An asparagine on one helix marks the centre of this binding site, where it meets the backbone of an antibody's CDR-H3 loop. The target is a YbaB/EbfC DNA-binding family protein from Pseudonocardia thermophila, or possibly one domain of it, and the binder is an Fv.

Target sequence: MRRPVAGSAPDAPWTVDELAAAVRERLPEATGVVADRTGTGLVVELAEAEGREARWRLTFPGMLAGLGGEPLTAAALIVRANVQEWCEVRDRYPDGLPGMTVRWFG

Starting design: VH: DVQLVESGGGLVQPGGSRKLSCAASGFTFDDEYMHWVRQAPEKGLEWVAYISWDGKIKYYADTVKGRFTISRDNPKNTLFLQMTSLRSEDTAMYYCARDLILGGLSLGALDVWGAGTTVTVSS VL: DIQLTQSPASLAVSLGQRVTISCRASESVIKYGLDLLQWYQQKPGQPPKLLIYAASILHSGVPARFSGSGSGTDFSLNIHPVEEDDIAMYFCQQGKSDTVTFGGGTKLEIK

Backbone model:
């Protein structure tokens, strides 16, 4: 996340597991959604299509901390939008955008 | 403190040129999309241009395309607007503004604004 | 370019009343599943201040009496209850297109 909302992890009205479920409902290509090692960032494992193996790991440092003030639905939509933006420009920016990095499994 | 400070405005003759600067502080400038927005006296807001964080993507309003160039110097935390072939219609307060980023997503929502600098194009 | 039409152009209301300002886009402002439609407040002699982004999300520090609604092409800013501090111009703005546009503005006065 290029601009995390805060340097601390504010209390969210949802858990990471709830966010993961909400993201996967809205983004079937997301094969995994988990907190990063710090607990403040988000990792999204992404396939080319629903039901396929993950091809990318998208890491968003600080994103969980930045989304903690949002309702669950808004947080999930923001995560989906971030993934979809990268997918649109990934030919130009295969390694990510400011606020996210991408690892290829291929 | 997050702050944007514009400078370089003033009086200029039609057909003239002027370069505006916007000094940024209090945030990581080279992670941010930046915009110029102008407001003619007693008028509404008109978007002028934006530039991506790395300077590689630029877009302009049709009213200024071909005459204005947006640029940035990331080591100096400075945004620029080079204006040429100025017309009376370009008379306005010019604001620089920061795009709100949620994750890596640019929303086109302008969350921080400078106080502006006035450009007056008059013969 | 996406044209944004605001209505009304101006209005005057009593303190404590509800205000609804309309913004209509010439085409959908949905990108990545979000309505990229913002609302700004501008008081005389000041730069604009972001109130609402993505149609309905309240920007940090904005009072809860402001709210946004709508989807696709039709959007509203609501202020309830109206306070004296709300005397200002209000602008909608879309961020969906590569060429950003603003609405024409709405002037709010208190009777």
């Amino acid at each position: 996340m290029r601009r995390p909302v805060a340097g601390s992890a504010p209390d969210a009205p949802w858990t990471v597991d709830e966010l993961a479920a909400a993201v996967r409902e809205r983004l079937p290509e997301a094969t995994g959604v988990v907190a990063d090692r710090t607990g403040t960032g988000l990792v999204v494992e992404l396939a080319e299509a629903e039901g396929r193996e993950a091809r990318w790991r998208l890491t968003f440092p600080g994103m969980l901390a930045g989304l903690g003030g949002e309702p669950l639905t808004a947080a999930a939509l923001i995560v989906r939008a971030n993934v979809q933006e990268w997918c649109e420009v990934r030919d130009r920016y295969p390694d990510g955008l400011p606020g996210m990095t991408v690892r290829w499994f291929g | 403190d997050v702050q944007l400070v514009e400078s370089g405005g003033g009086l200029v003759q039609p057909g003239g040129s002027r370069k505006l600067s916007c000094a940024a502080s209090g945030f990581t400038f080279d992670d941010e999309y930046m915009h110029w927005v102008r407001q003619a006296p007693e008028k509404g807001l008109e978007w002028v241009a934006y530039i991506s964080w790395d300077g590689k993507i630029k877009y302009y309003a049709d009213t200024v395309k071909g005459r204005f160039t947006i640029s940035r110097d990331n080591p100096k935390n400075t945004l620029f607007l080079q204006m040429t072939s100025l017309r009376s219609e370009d008379t306005a307060m010019y604001y620089c503004a920061r795009d709100l980023i949620l994750g890596g997503l640019s929303l086109g929502a302008l969350d921080v604004w400078g106080a502006g600098t006035t450009v007056t194009v008059s013969s | 370019d996406i044209q944004l039409t605001q209505s009304p152009a101006s209005l005057a209301v009593s303190l404590g009343q509800r205000v609804t300002i309309s913004c209509r886009a010439s085409e959908s402002v949905i990108k990545y599943g979000l309505d990229l439609l913002q609302w700004y407040q501008q008081k005389p002699g000041q730069p604009p201040k972001l109130l609402i982004y993505a149609a309905s999300i309240l920007h940090s520090g904005v009072p809860a009496r402001f709210s946004g609604s709508g989807s696709g092409t039709d959007f509203s800013l609501n202020i309830h209850p109206v306070e004296e501090d709300d005397i200002a111009m209000y602008f909608c703005q879309q961020g969906k297109s590569d060429t950003v546009t603003f609405g024409g503005g709405t002037k709010l006065e208190i009777k």

Every structure here, and every gain, loss or tie, is a computational estimate rather than a measurement. Binder residues are marked VH or VL and numbered sequentially along each chain; unmarked residues are the target's. Each round mutates the parent sequence, the best design so far, and is compared with it.

## Round 1: VH G103F

VH Gly103, in CDR-H3, only grazes Met63, Asn82 and the target's first residues. What happens when it becomes phenylalanine?

The mutation is predicted to be tolerated, with little change, and the parent sequence stays. The ring rests against Val5, Met63, Gly66 and Leu67, but VH Gly104 loses its backbone hydrogen bond to Asn82. Gain and loss may cancel.

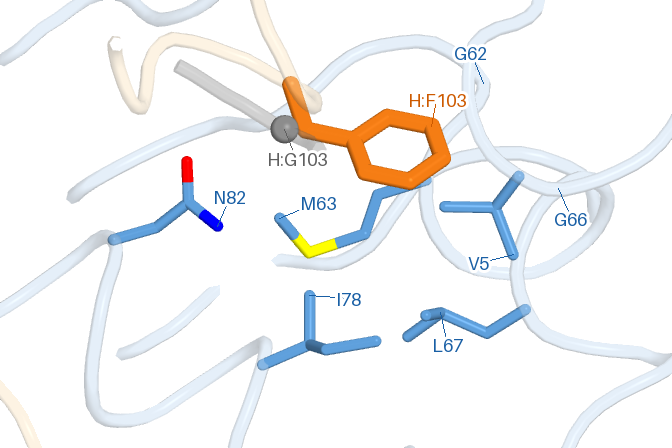
VH G103F near Met63, Leu67 and Asn82, with the old side chain gray, the new one orange and target residues blue. Each close-up shows one of several predicted models, with close polar atoms joined by dashes; the text follows the consensus of the predictions, so the two can differ.

## Round 2: VH L102I + VL L34S

VH Leu102 contacts Ile78 and hydrogen-bonds to Asn82 through its backbone, while VL Leu34, in CDR-L1, covers Leu77 and Ala81. How do isoleucine and serine compare?

Predicted affinity decreases, and no reliable pose emerges. Small, polar serine may leave a hydrophobic patch uncovered, though neither mutation is tested alone.

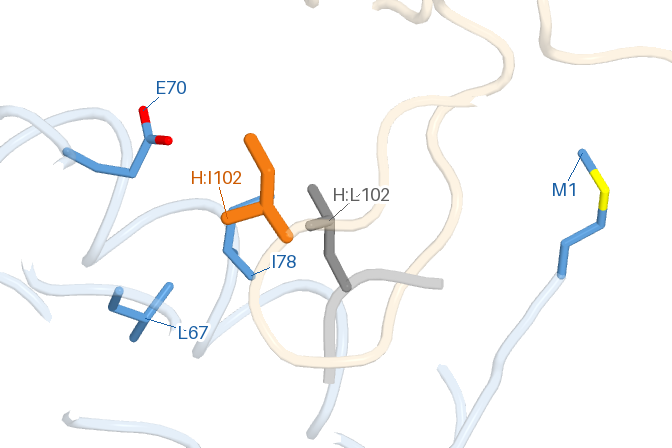
VH L102I near Leu67, Glu70 and Ile78.

## Round 3: VL Y32F + L34N

VL Tyr32 lies along Ala81, Gln84, Glu85 and Glu88, hydrogen-bonding to the last. What follows if it loses its hydroxyl while VL Leu34, over Leu77 and Ala81, becomes asparagine?

The pair is predicted to weaken binding, and its placement is uncertain. Losing the hydrogen bond or putting an amide on a nonpolar surface could be responsible.

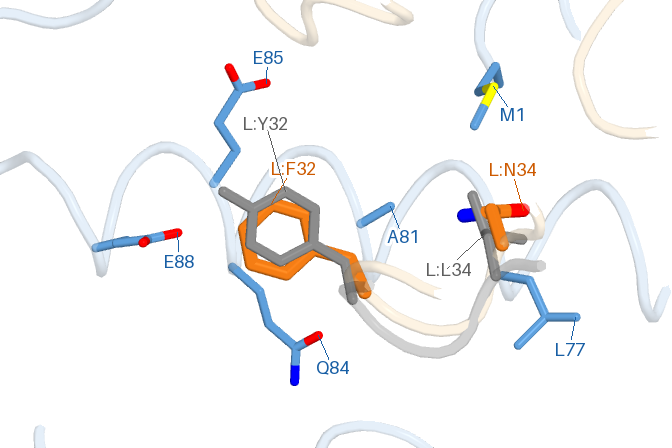
VL Y32F + L34N near Leu77, Ala81, Glu85 and Glu88.

## Round 4: VH G103Q + VL L34I

What does glutamine do at the lightly engaged VH Gly103, with isoleucine replacing VL Leu34 against Leu77 and Ala81?

This variant underperforms in silico, with no dependable structure to explain why. Isoleucine keeps the hydrophobic character, so its branching or the polar glutamine may be the difficulty.

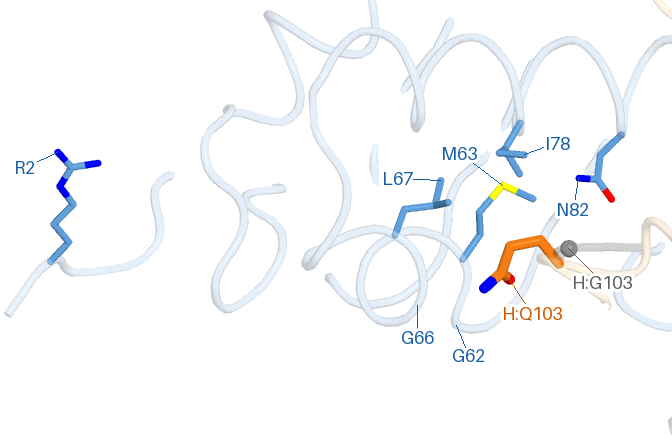
VH G103Q near Met63, Leu67, Ile78 and Asn82.

## Round 5: VH L102D

VH Leu102 sets a nonpolar side chain against Ile78. How does aspartate fare there?

The mutation is predicted to be damaging. Its contacts are unresolved, but burying a charge against Ile78 would probably be costly.

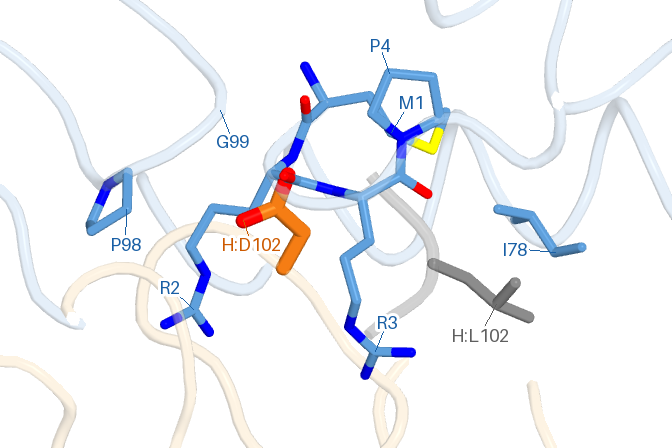
VH L102D, laid onto the earlier design's pose, near Arg2, Ile78 and Pro98.

## Round 6: VH G103H + VL Y32F

VH Gly103 skims Met63 and Asn82, and VL Tyr32 hydrogen-bonds to Glu88. What comes of histidine and phenylalanine in their places?

Predicted affinity falls, leaving the pose in doubt. Both variants carrying VL Y32F have lost ground, which hints that the acidic patch prefers a hydrogen-bond donor, although each had another mutation.

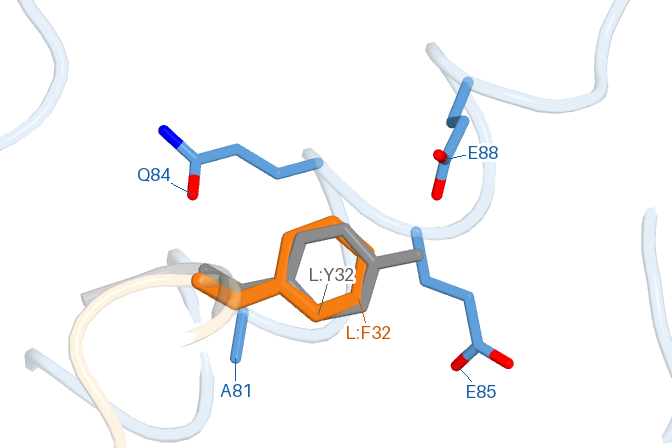
VL Y32F beside Ala81, Gln84, Glu85 and Glu88.

## Round 7: VH D54E + I57P

In CDR-H2, VH Asp54 hydrogen-bonds to Tyr93, which VH Ile57 just brushes. What is the effect of a longer acid and a proline?

Binding is predicted to weaken, and the complex cannot be modelled with confidence. Glutamate might overshoot Tyr93, or proline might distort the loop.

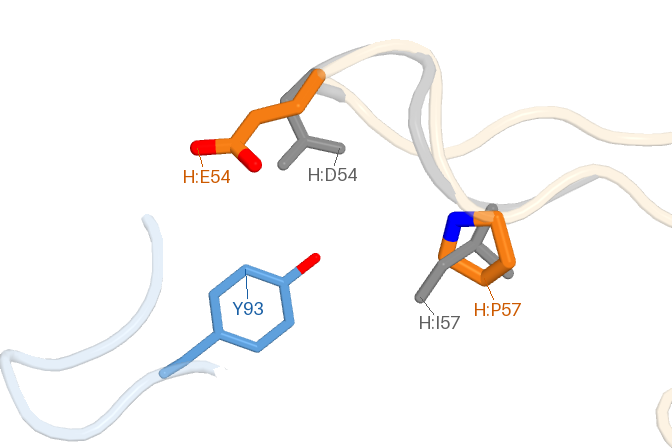
VH D54E + I57P, laid onto the earlier design's pose, beside Tyr93.

## Round 8: VH I101W + G103Y

VH Ile101 leans on Arg2, which VH Gly103 also lightly meets. How does CDR-H3 respond to aromatic rings at both positions?

The variant underperforms in silico and has no trustworthy pose. Since phenylalanine was tolerated at VH 103, the tryptophan, the tyrosine hydroxyl or their combined bulk may be the cause.

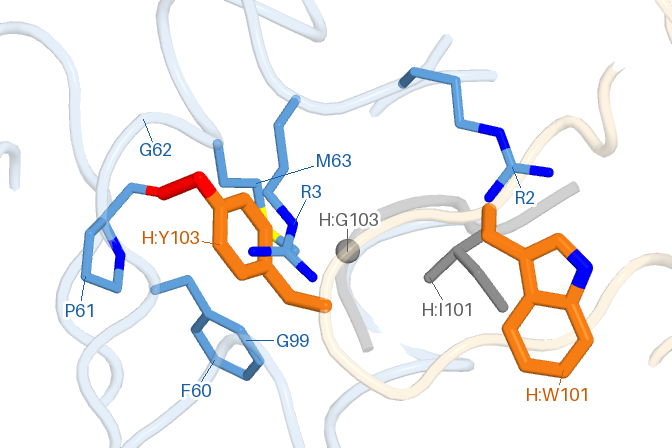
VH I101W + G103Y near Arg2, Phe60, Met63 and Gly99.

## Round 9: VL G33Y

VL Gly33 makes only glancing contact with Leu77 and Arg80. What would a tyrosine do here?

Predicted affinity decreases. With the pose unsettled, a poor fit for the large ring is only a guess.

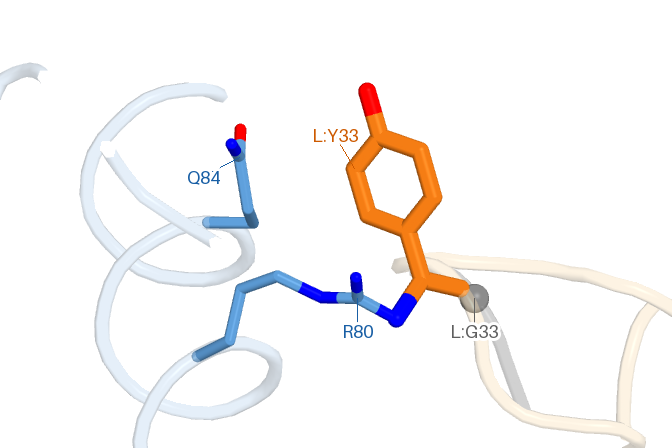
VL G33Y beside Arg80 and Gln84.

## Round 10: VH G103D

VH Gly103 sits loosely near both Arg2 and Met63. How is an aspartate received?

It is predicted to be damaging, and its contacts remain unclear. The hydrophobic surface that accommodated phenylalanine may be a poor home for a charge.

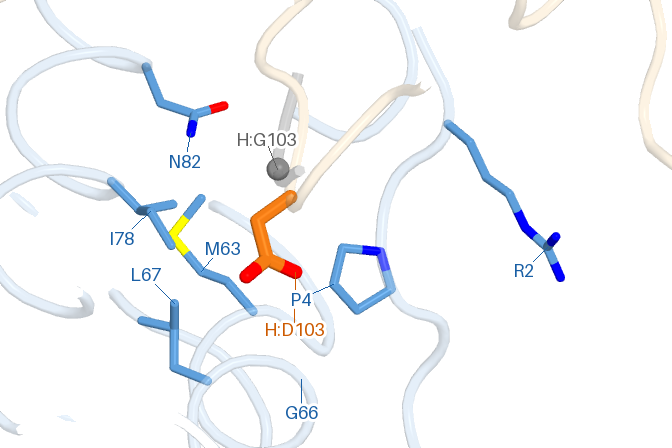
VH G103D near Arg2, Met63, Leu67 and Asn82.

## Round 11: VH S106A + VL I57V

VH Ser106 in CDR-H3 grazes Glu85, and VL Ile57 in CDR-L2 grazes Glu70 and Ala74. What does trimming both do?

The pair is predicted to weaken binding and yields no firm pose. Such faint original contacts do not explain the loss.

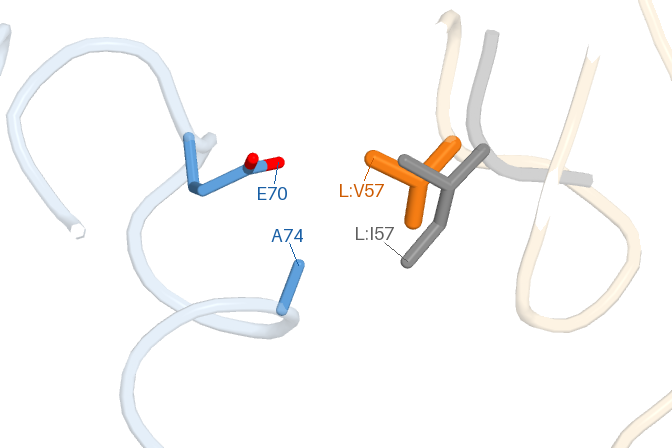
VL I57V beside Glu70 and Ala74.

## Round 12: VH I101K

VH Ile101 rests against Arg2. What happens with a positively charged lysine there?

Predicted affinity increases sharply, and this becomes the parent sequence. The pose shifts, and VH Lys101 lightly meets Pro98 and Gly99 instead of Arg2. Like charges may discourage the old arrangement, but the sparse new contacts do not account for so large a gain.

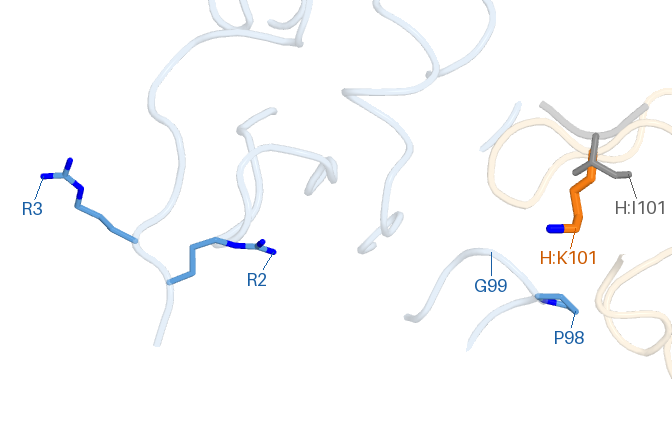
VH I101K near Arg2, Arg3, Pro98 and Gly99.

## Round 13: VH L102I + VL G33E

In the new parent sequence, VH Leu102 still contacts Ile78 and Asn82, while VL Gly33 skims Leu77, Arg80 and Gln84. What do isoleucine and glutamate bring?

The pair outperforms by a wide margin in silico and is carried forward. VH Ile102 keeps both contacts and adds Met63, and VL Glu33 forms a salt bridge with Arg80, which tyrosine could not offer. Elsewhere, VH Lys101 hydrogen-bonds to the Pro98 backbone, VL Tyr32 hydrogen-bonds to Glu85, and VL Ile57 settles against Glu70.

The credit cannot be divided. VH L102I also appeared in round 2, so that loss may reflect VL L34S or the earlier pose.

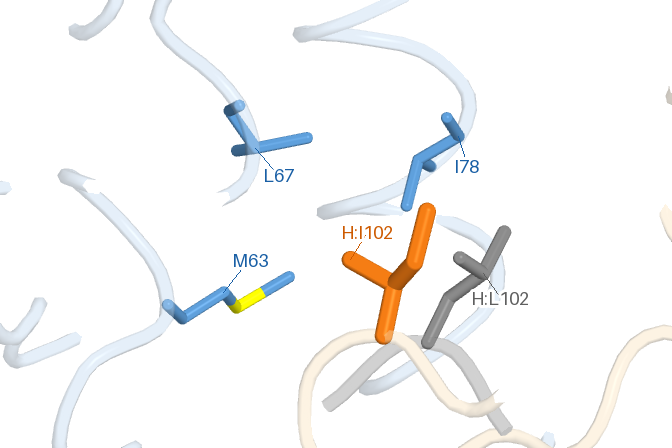
VH L102I beside Met63, Leu67 and Ile78.

## Round 14: VH D30S + VL Y32R

VH Asp30, in CDR-H1, has no steady target contact, and VL Tyr32 spans Ala81 to Glu88, hydrogen-bonding to Glu85. How do serine and arginine compare?

Together they are predicted to be advantageous, and both join the parent sequence. VL Arg32 forms salt bridges with Glu85 and Glu88 and a backbone hydrogen bond with Arg80. VL Glu33 shifts its packing to Leu77 but keeps its salt bridge, while VH Ser30 merely brushes Pro98. Charge pairing is a plausible reason, though the arginine is not tested alone.

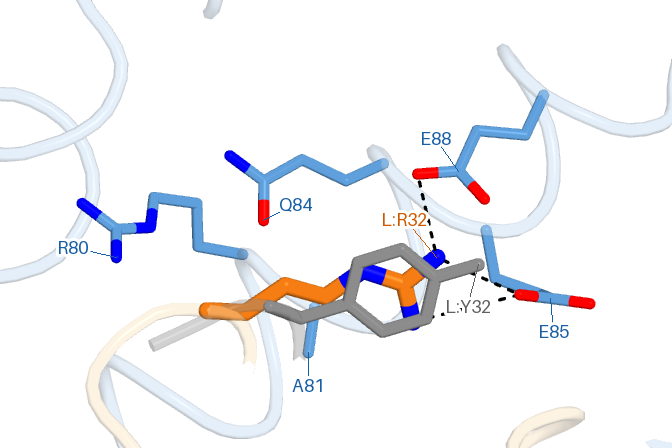
VL Y32R beside Arg80, Ala81, Gln84, Glu85 and Glu88.

## Round 15: VH G103T + L105I

VH Gly103 now skims Phe60, Met63, Asn82, Pro98 and Gly99. VH Leu105 covers Ala81, Asn82 and Glu85, with a backbone hydrogen bond to Asn82. What do two β-branched residues do here?

Predicted affinity decreases steeply, so neither is kept. VH Thr103 gains Ile78 and a backbone hydrogen bond to Asn82, but VH Ile105 loses its own bond to that residue. VH Ile102 trades Leu67 and Ile78 for Gly66, and VH Lys101 loses its bond to Pro98. Branching close to the backbone may reshape the loop.

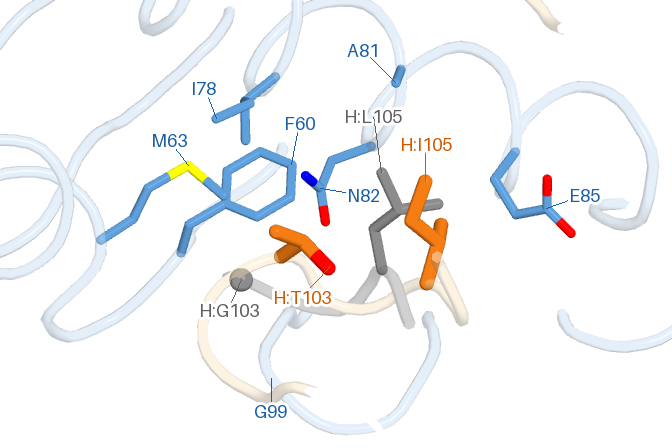
VH G103T + L105I near Met63, Ile78, Asn82 and Glu85.

## What the target wants

The best design is that of round 14, carrying VH D30S + I101K + L102I and VL Y32R + G33E. Its modelled interface is confident, and it far outperforms the starting design in silico.

Final design: VH: DVQLVESGGGLVQPGGSRKLSCAASGFTFSDEYMHWVRQAPEKGLEWVAYISWDGKIKYYADTVKGRFTISRDNPKNTLFLQMTSLRSEDTAMYYCARDLKIGGLSLGALDVWGAGTTVTVSS VL: DIQLTQSPASLAVSLGQRVTISCRASESVIKRELDLLQWYQQKPGQPPKLLIYAASILHSGVPARFSGSGSGTDFSLNIHPVEEDDIAMYFCQQGKSDTVTFGGGTKLEIK

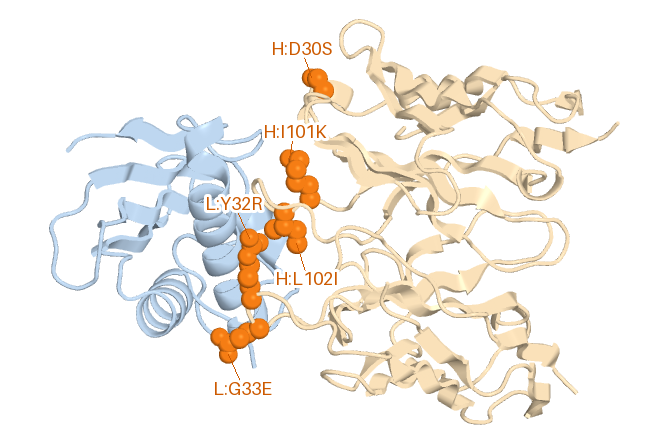
The final complex, with the target pale blue, the binder pale orange and side chains that differ from the start as orange spheres.

The predictions favor a CDR-H3 whose backbone grips Asn82 through VH 102, 104 and 105. Around it they favor aliphatic side chains: VH Ile102 against Met63, Leu67 and Ile78, VH Leu105 over Ala81, and VL Leu34 against Leu77 and Ile78. No replacement improves on VH Gly103, and only phenylalanine matches it.

At the edges, they favor complementary charges, with VL Arg32 facing Glu85 and Glu88 and VL Glu33 facing Arg80. VH Lys101 reaches the Pro98 backbone, VH Trp53 and Asp54 hold Tyr93, and VL Tyr53 and Ile57 meet Glu70.

They argue against aspartate at VH 102 or 103 and tyrosine at VL 33. Less certainly, since these mutations came in pairs, they discourage replacing VL Leu34, putting phenylalanine at VL 32, altering the CDR-H2 contact with Tyr93, and β-branching at VH 103 and 105 together.